The target is a DUF3221 domain-containing protein from Bacillus.

Target sequence: MRKIGILVLAFFAFISGCNDKEENKIKTPKMQNLVGFILFKDDKSAVFLEGKHAPEKEDFELSQDRLIRKYKNHVVILGLSQIENKEDLVAGKKMKVWFNTLKESDPPKATIKKFNWL

Starting nanobody, numbered sequentially along the chain: QVQLQESGGGLVQAGDSLRLSCAASGRLIGIKNMGWFRQAPGKEREFVAGINLLDDSTHYADFVKGRFTISRDNVKNTVYLQMNSLKPEDTAVYYCAATRFDDDLTDVGEVNYWGQGTQVTVSS

In silico complex, binder last:
């Protein structure tokens, strides 16, 4: 396993390791992630449905309590305080979110650090 | 908080088929991989097959050689291992396994949840 930073010692630029990526940097944060869809949001939080299948049109009219009953263990509350572009969040579009810790409340909660559309 | 329950093990003859099931329950948020390991007496637990629950991609240990197929029920939290052309060397306790978030299923040390195991015995 070679996460070497033989990096830029320059004279090692000829290391042929197609099986390795340049590992000098922190390659990936050890953040946890989920894939799913936002159903509602306000300035501070969002209701997130974890899963690969898009929400039904009627889901956007349901209360949080009814969504929890319908989807059980696939609803997560996202905290938005640590993302700068939260106004870019769009309900119903598939996305991936990253966070350090999932709080095991009911429903679970996570303060997300970033997101990407899928 | 996650429970994995295996079923379908038993005693069969060489050449027979057997189908194992693993039902997952509890707090399933973030479970991304499920699959199977096995452990024969006196040997280390080894990866058999896995399925990624997000994209349904599958992975198999080399010794499977096309004899086993992992699948899942789209509406249930259940994965299956169809084992065909069984050999005496397939005799083992088979364990359901699951990983959460980005942990790798093929590494025993990365598995987050284990089932209790189901015995498969293949007689010659």
């Amino acid at each position: 396993m070679r996460k070497i930073g033989i990096l830029v010692l320059a004279f090692f630029a000829f290391i042929s390791g197609c099986n390795d990526k340049e590992e000098n940097k922190i390659k990936t944060p050890k953040m946890q992630n989920l894939v799913g869809f936002i159903l509602f949001k306000d300035d501070k939080s969002a209701v997130f449905l974890e899963g690969k299948h898009a929400p039904e049109k009627e889901d956007f009219e349901l209360s949080q309590d009814r969504l929890i009953r319908k989807y059980k263990n696939h609803v997560v509350i996202l905290g938005l305080s640590q993302i700068e572009n939260k106004e870019d969040l769009v309900a119903g579009k598939k996305m991936k979110v990253w966070f350090n810790t999932l709080k095991e409340s009911d429903p679970p909660k996570a303060t997300i650090k970033k997101f990407n559309w899928l | 908080q996650v429970q994995l329950q295996e079923s379908g093990g038993g005693l069969v003859q060489a050449g027979d088929s057997l189908r194992l099931s693993c039902a997952a329950s509890g707090r399933l948020i973030g479970i991304k991989n499920m699959g199977w390991f096995r452990q024969a007496p006196g040997k280390e637990r080894e990866f058999v097959a896995g399925i990624n629950l997000l994209d349904d991609s599958t992975h198999y240990a080399d010794f499977v050689k096309g004899r086993f197929t992992i699948s899942r029920d789209n509406v249930k939290n259940t994965v299956y291992l169809q084992m065909n052309s069984l050999k005496p060397e397939d005799t083992a306790v088979y364990y359901c396994a699951a990983t959460r978030f980005d942990d790798d299923l093929t590494d025993v040390g990365e598995v987050n949840y284990w089932g209790q195991g189901t015995q498969v015995t293949v007689s010659s």

All structures and binding effects described here are computed, not measured.

## Mutant 1

Q: In the binder's CDR1, G26 grazes target N73, and G30 grazes target L34 and E50. R27 forms a salt bridge with target E104, hydrogen-bonds to the S105 backbone and rests on P108. D102, in CDR3, has no lasting contact. What does G26P/R27S/G30A/D102N do?

A: It underperforms badly in silico, with no reliable pose. Losing the arginine's charge and reach may be responsible, as may stiffening the loop at its glycines. The starting nanobody remains the working design until a mutant beats it.

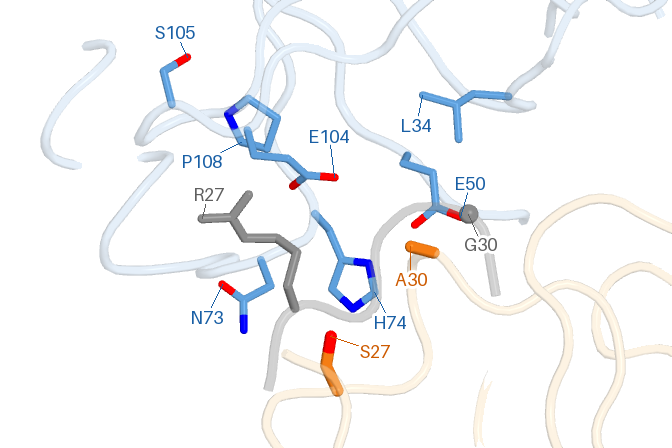
R27S and G30A laid onto the earlier pose near target L34, E50 and E104, with old side chains gray, new ones orange and target residues blue. Here and below, any dashes link polar atoms that lie close in one sampled model; some don't hold up in repeat predictions, and the text doesn't count them.

## Mutant 2

Q: Binder L54, in CDR2, packs against target V35. How does L54I fare?

A: The modelled interaction is about as strong as before. Isoleucine leaves V35 and only brushes target K52, suggesting that the V35 contact contributes little.

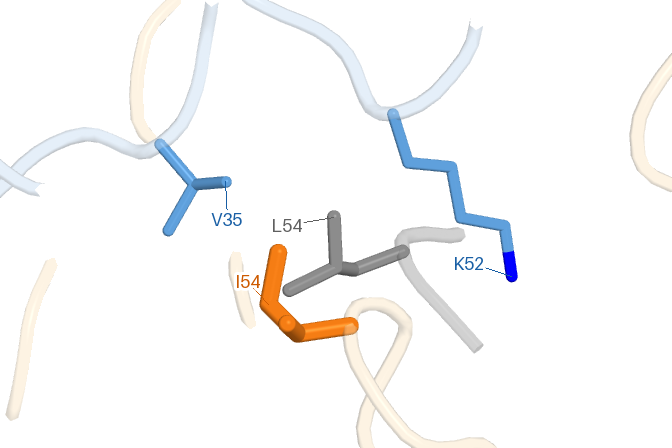
L54I with target V35 and K52.

## Mutant 3

Q: Neighboring binder L53 makes only glancing contact with target K52. What follows from L53F?

A: Predicted affinity is essentially unchanged. The ring also just skims K52, so its extra bulk apparently finds nothing to fill.

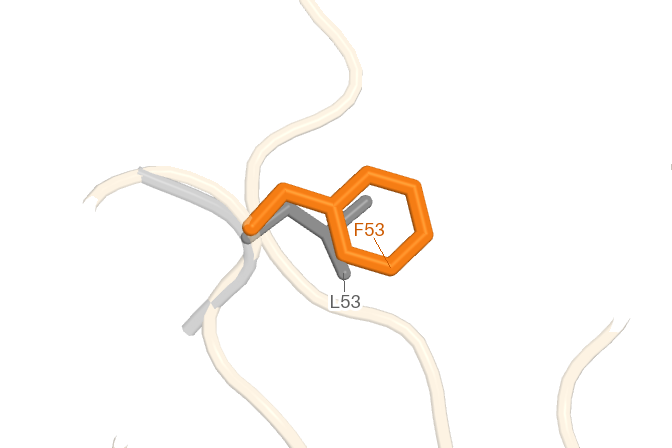
L53F, with no target residue close enough to be drawn.

## Mutant 4

Q: Binder R27 pairs with target E104 and CDR2's D56 with target K52, while binder L53 grazes K52 and D102 has no steady partner. What happens with R27E/L53I/D56G/D102N?

A: The combination is predicted to destabilize the complex severely, and no convincing pose emerges. Glutamate at 27 would face a like charge, and glycine at 56 cannot form a salt bridge. Either could matter, but no replacement is tested alone.

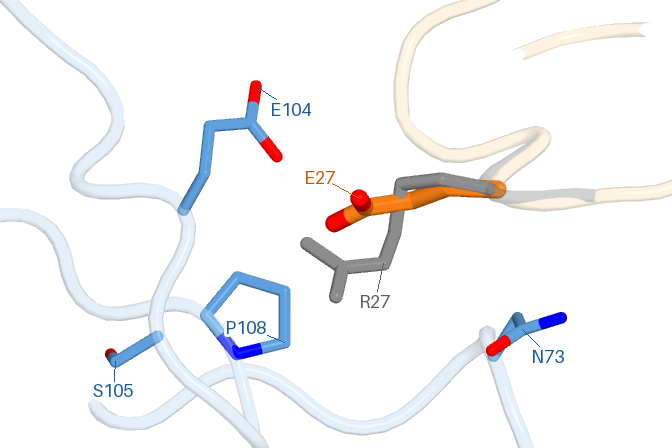
R27E laid onto the earlier pose near target N73, E104, S105 and P108.

## Mutant 5

Q: Binder L54 lies against target V35. How does an aromatic ring do there, in L54F?

A: It performs on a par with the working design in silico. Phenylalanine keeps V35 and reaches target L118, and binder N74 gains a hydrogen bond to target H53. Added contacts need not bring a predicted gain.

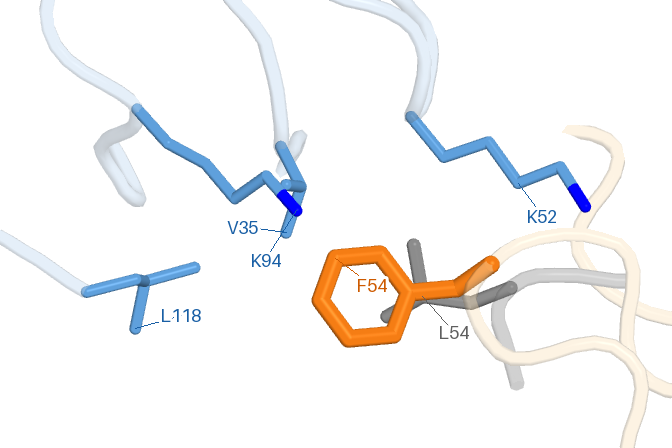
L54F with target V35, K52, K94 and L118.

## Mutant 6

Q: In CDR3, binder F101 packs against target Q32, L34, F99 and L102, while binder D104, V111 and N112 have no stable contacts. What is the effect of F101Q/D104I/V111A/N112D?

A: The modelled interaction gets much stronger, and this becomes the working design. The pose shifts, with Q101 lying against target K30 and M31 and D112 against target Q32. I104 and A111 still have no steady partners.

Elsewhere, binder R27 gains packing and a hydrogen bond with target N73, and the backbone of binder Q1 bonds to target E104. Binder I29 leaves target V76, binder L54 leaves target V35, and binder R72 escapes the like charge of target K52. The gain probably comes from this overall reseating, and this mutant alone cannot credit any one replacement.

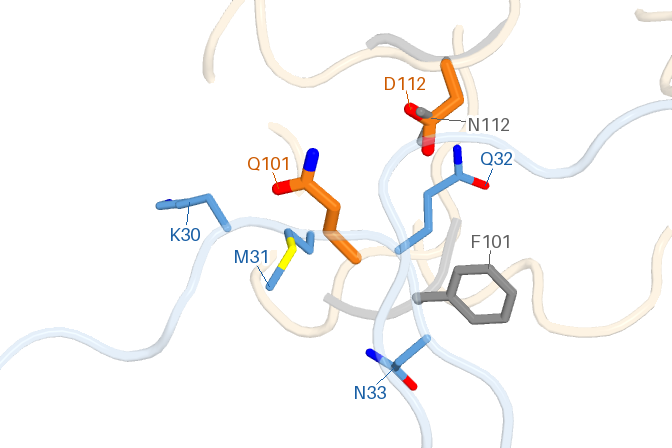
F101Q and N112D, with the old binder laid onto the new pose, beside target K30, M31, Q32 and N33.

## Mutant 7

Q: Binder I29 now packs against target L34, E50, N73 and H74. Binder R100 hydrogen-bonds to target Q32 and N33 and lies on L102. Binder D102 bonds to target N33 and pairs with K96, and binder Y113 bonds to target E104. How does I29T/R100L/D102E/Y113R fare?

A: It is expected to reduce affinity sharply, and the model finds no dependable pose. Threonine offers less nonpolar surface, leucine has no side-chain hydrogen bonds, and glutamate moves the charge outward. Any of these, or the loss of tyrosine, could contribute.

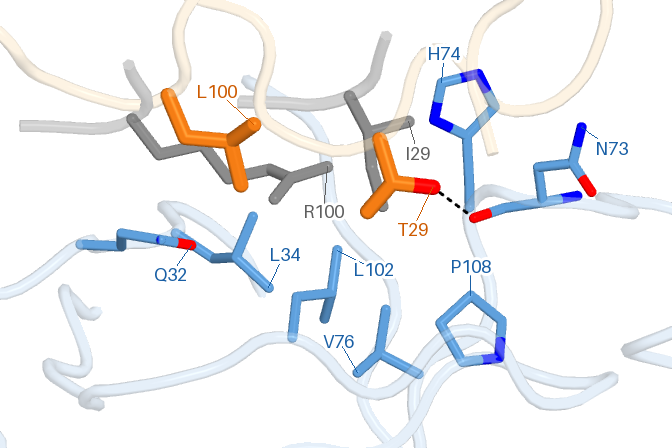
I29T and R100L with target Q32, L34, N73, H74 and L102.

## Mutant 8

Q: Binder L54 has no persistent target contact in the present pose. What does L54E do?

A: The mutant underperforms by a wide margin in silico. Glutamate finds no partner either, yet binder I29 loses target N73, and binder R100 loses its bond to target Q32 and its backbone pairing with N33. Local contacts do not explain these distant losses.

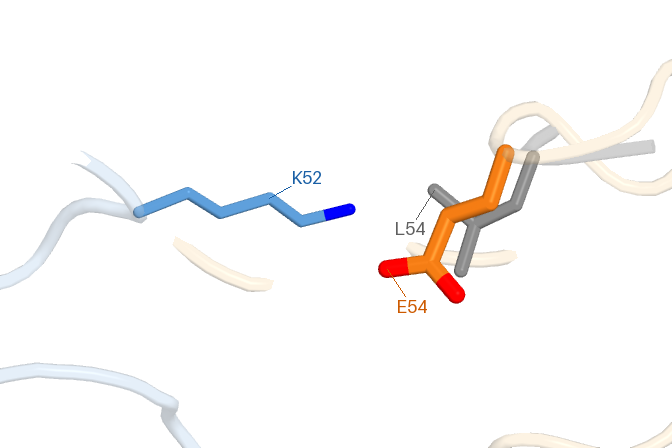
L54E with target K52.

## Mutant 9

Q: Binder D103, in CDR3, only brushes target K30. What comes of D103S?

A: The modelled interaction gets weaker. Serine has no steady contact, binder R27 and I29 stop packing on target N73, and binder R100 loses a backbone hydrogen bond to target N33. New packing of I29 on target L102 and R100 on target F99 does not compensate. The aspartate's charge may help position CDR3 near the lysine.

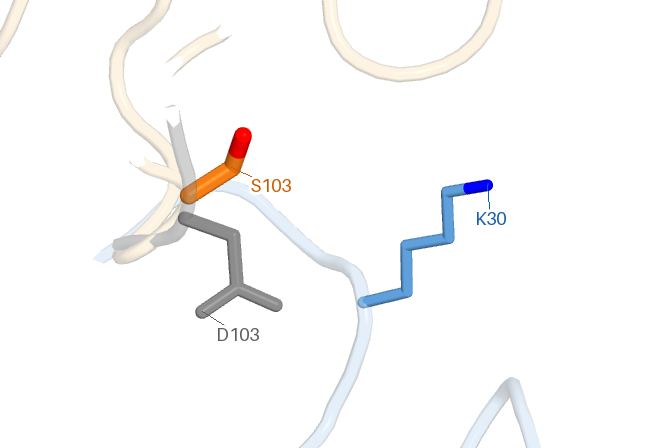
D103S with target K30.

## Mutant 10

Q: Binder G30 skims target N33, L34 and E50, and binder K32 hydrogen-bonds to N33. Binder D102 engages target N33 and K96, and binder D112 rests on target Q32. What is predicted for G30A/K32F/D102G/D112L?

A: The complex is predicted to be strongly destabilized, with no trustworthy pose. Phenylalanine and glycine cannot supply the side-chain bonds to target N33, a plausible cause that remains entangled with the other replacements.

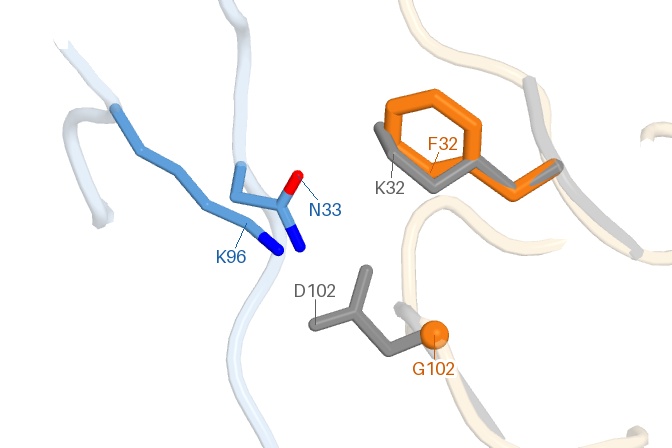
K32F and D102G laid onto the earlier pose near target N33 and K96.

## Mutant 11

Q: Binder Q101 packs against target K30 and M31. What happens when Q101F restores the original residue?

A: A large drop in affinity is expected. Phenylalanine keeps those neighbors and adds target Q32, but binder I29 loses target N73 and binder R100 loses a backbone bond to target N33. The rigid ring may seat the loop less well than flexible, polar glutamine. This suggests that F101Q is an important part of mutant 6.

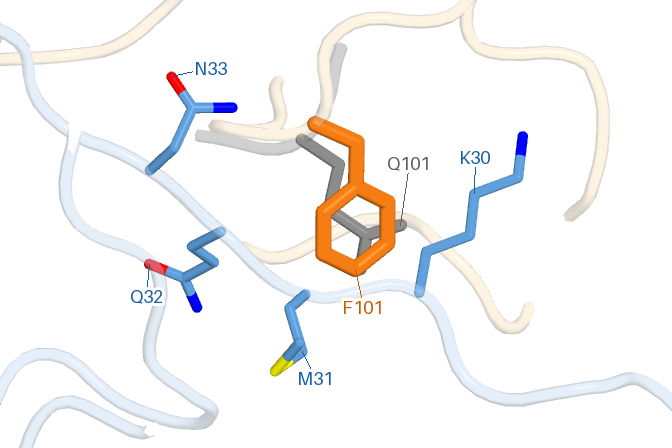
Q101F with target K30, M31, Q32 and N33.

## Mutant 12

Q: Binder R27 contacts target N73, E104, S105 and P108, and binder D102 holds target N33 and K96. Binder D103 grazes target K30, while CDR3's E110 packs and forms a salt bridge with it. How does R27S/D102N/D103S/E110M do?

A: It heavily underperforms in silico and cannot be placed with confidence. Every replacement removes a charge near an opposite one on the target, so lost electrostatic attraction is a likely reason.

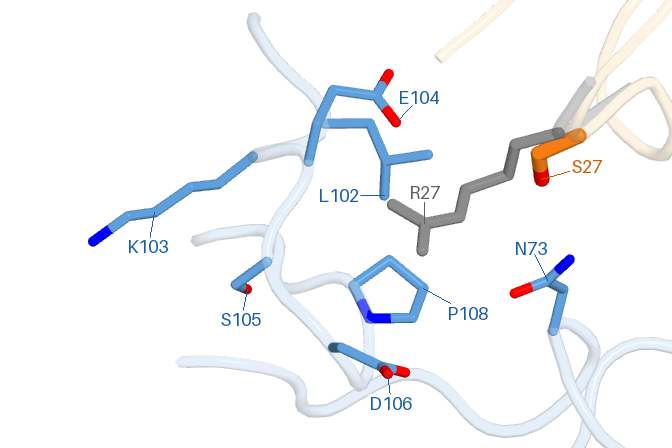
R27S laid onto the earlier pose near target N73, E104, S105, D106 and P108.

## Mutant 13

Q: Binder D102 has a hydrogen bond to target N33 and a salt bridge to K96. What is the result of D102T alone?

A: The modelled interaction gets far weaker, leaving no reliable pose. Threonine can hydrogen-bond but has no charge to offer the lysine, so polarity alone seems insufficient.

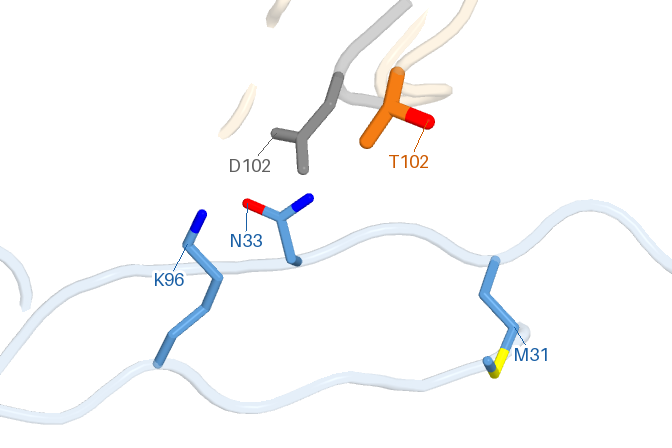
D102T with target M31, N33 and K96.

## Mutant 14

Q: Starting again from binder D102 and its bonds to target N33 and K96, what does D102P do?

A: It is predicted to destabilize the complex, though less than threonine. The pose shifts, and binder P102 and D103 pack on target K30. Binder R100 pairs with target E104, and binder E110 with target K27. However, R100 loses target Q32 as a hydrogen-bond partner, and binder R27 and I29 lose packing on target E104 and N73, respectively. Proline may favor another loop shape that only partly makes up for the missing carboxylate.

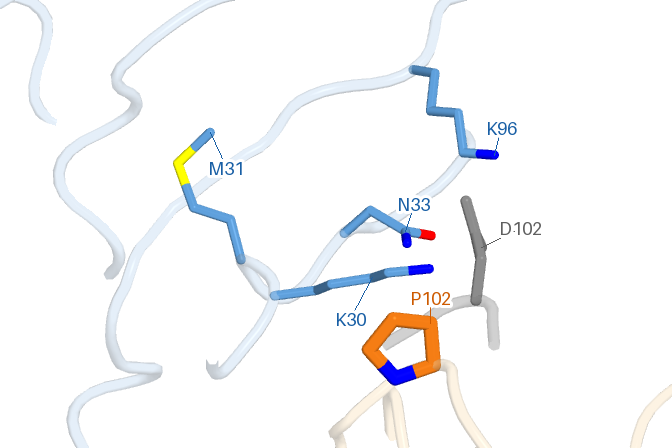
D102P with target K30, M31, N33 and K96.

## Mutant 15

Q: Binder E110 both packs against target K30 and forms a salt bridge with it. How does the shorter acid of E110D fare?

A: It outperforms in silico and is carried forward as the working design. Aspartate keeps the salt bridge without the packing. Its shorter chain may hold the charge in place at a lower cost in flexibility, though the contacts alone do not explain the gain.

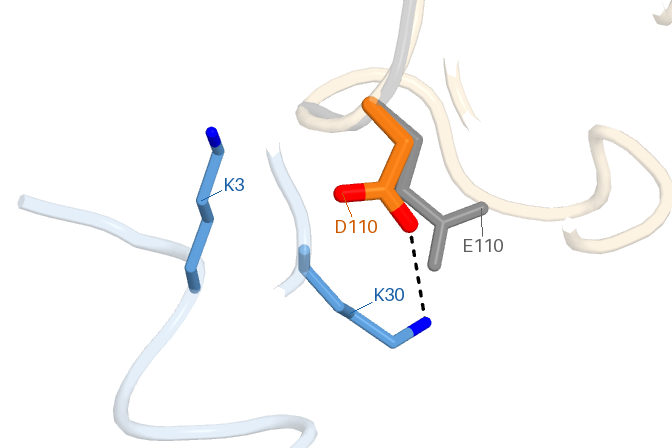
E110D, with the old binder laid onto the new pose, beside target K3 and K30.

## Mutant 16

Q: Binder R27 now pairs with both target E104 and D106, and binder G30 skims target N33, L34 and E50. Binder R100 bonds to target Q32 and N33, and binder D112 lies on Q32. What follows from R27Y/G30Y/R100N/D112E?

A: Affinity is expected to fall steeply, and no credible pose is found. Tyrosine cannot replace the salt bridges at 27 and may be too large at 30, while asparagine lacks arginine's reach at 100. Their shares of the loss cannot be separated.

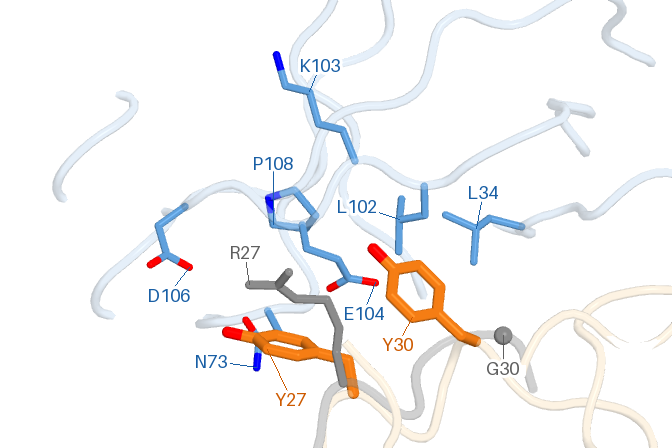
R27Y and G30Y laid onto the earlier pose near target L34, N73, E104 and D106.

## Mutant 17

Q: Binder G30 makes only light contact with target N33, L34 and E50. What does G30H do by itself?

A: It is predicted to destabilize the complex greatly, again without a dependable pose. There may be no room for a side chain, or CDR1 may need a backbone shape that favors glycine. Either reading fits the earlier mutants carrying alanine or tyrosine here.

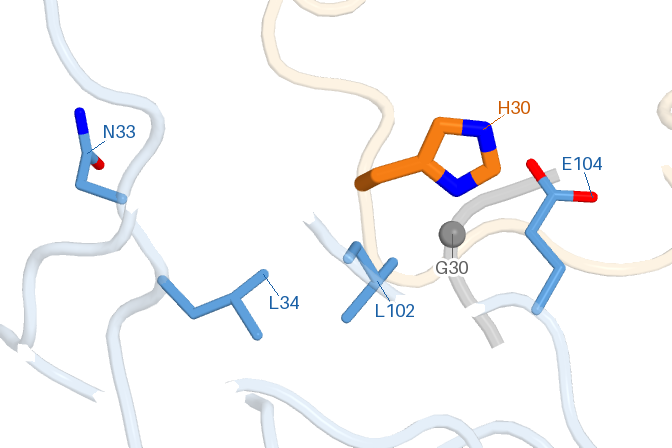
G30H with target N33, L34, L102 and E104.

## Mutant 18

Q: Binder I29 sits among target L34, E50, N73 and H74. What is the effect of trimming one carbon with I29V?

A: The modelled interaction gets much weaker. Valine still touches target E50 and H74 but no longer packs on L34 or N73. The site appears to need isoleucine's length as well as its nonpolar character.

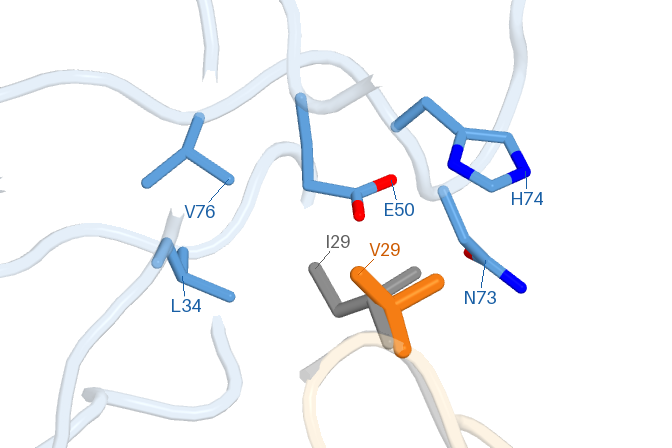
I29V with target L34, E50, N73, H74 and V76.

## The final design

The best design is mutant 15, which carries F101Q/D104I/E110D/V111A/N112D. It far outperforms the start in silico, and its interface is predicted with confidence.

Final sequence: QVQLQESGGGLVQAGDSLRLSCAASGRLIGIKNMGWFRQAPGKEREFVAGINLLDDSTHYADFVKGRFTISRDNVKNTVYLQMNSLKPEDTAVYYCAATRQDDILTDVGDADYWGQGTQVTVSS

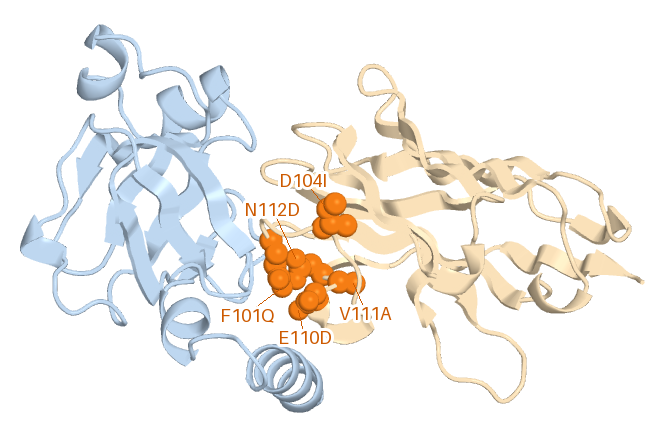
The whole final complex, with the target pale blue, the binder pale orange and side chains that differ from the start as orange spheres.

The predictions favor an interface carried by CDR1 and CDR3. In CDR1, they favor isoleucine at 29 to fill the space among target L34, E50, N73 and H74, and glycine at 30. Binder R27 supplies a long, positive side chain for target E104 and D106, and binder K32 donates hydrogen bonds to target N33, although neither is replaced on its own.

In CDR3, the predictions favor glutamine over phenylalanine at 101, beside target K30 and M31. They also favor short acids facing the target's lysines: binder D102 for K96, and binder D110 and D103 for K30. Binder R100, D112 and Y113 complete the modelled contacts with target Q32, N33 and E104, but are changed only in combinations.

The changes to avoid are shortening I29, adding bulk at G30, restoring the ring at 101 and removing the charge at 102 or 103. The hydrophobic swaps at 53 and 54 in CDR2 bring no predicted gain in the starting pose, and glutamate at 54 is strongly disfavored in the later one.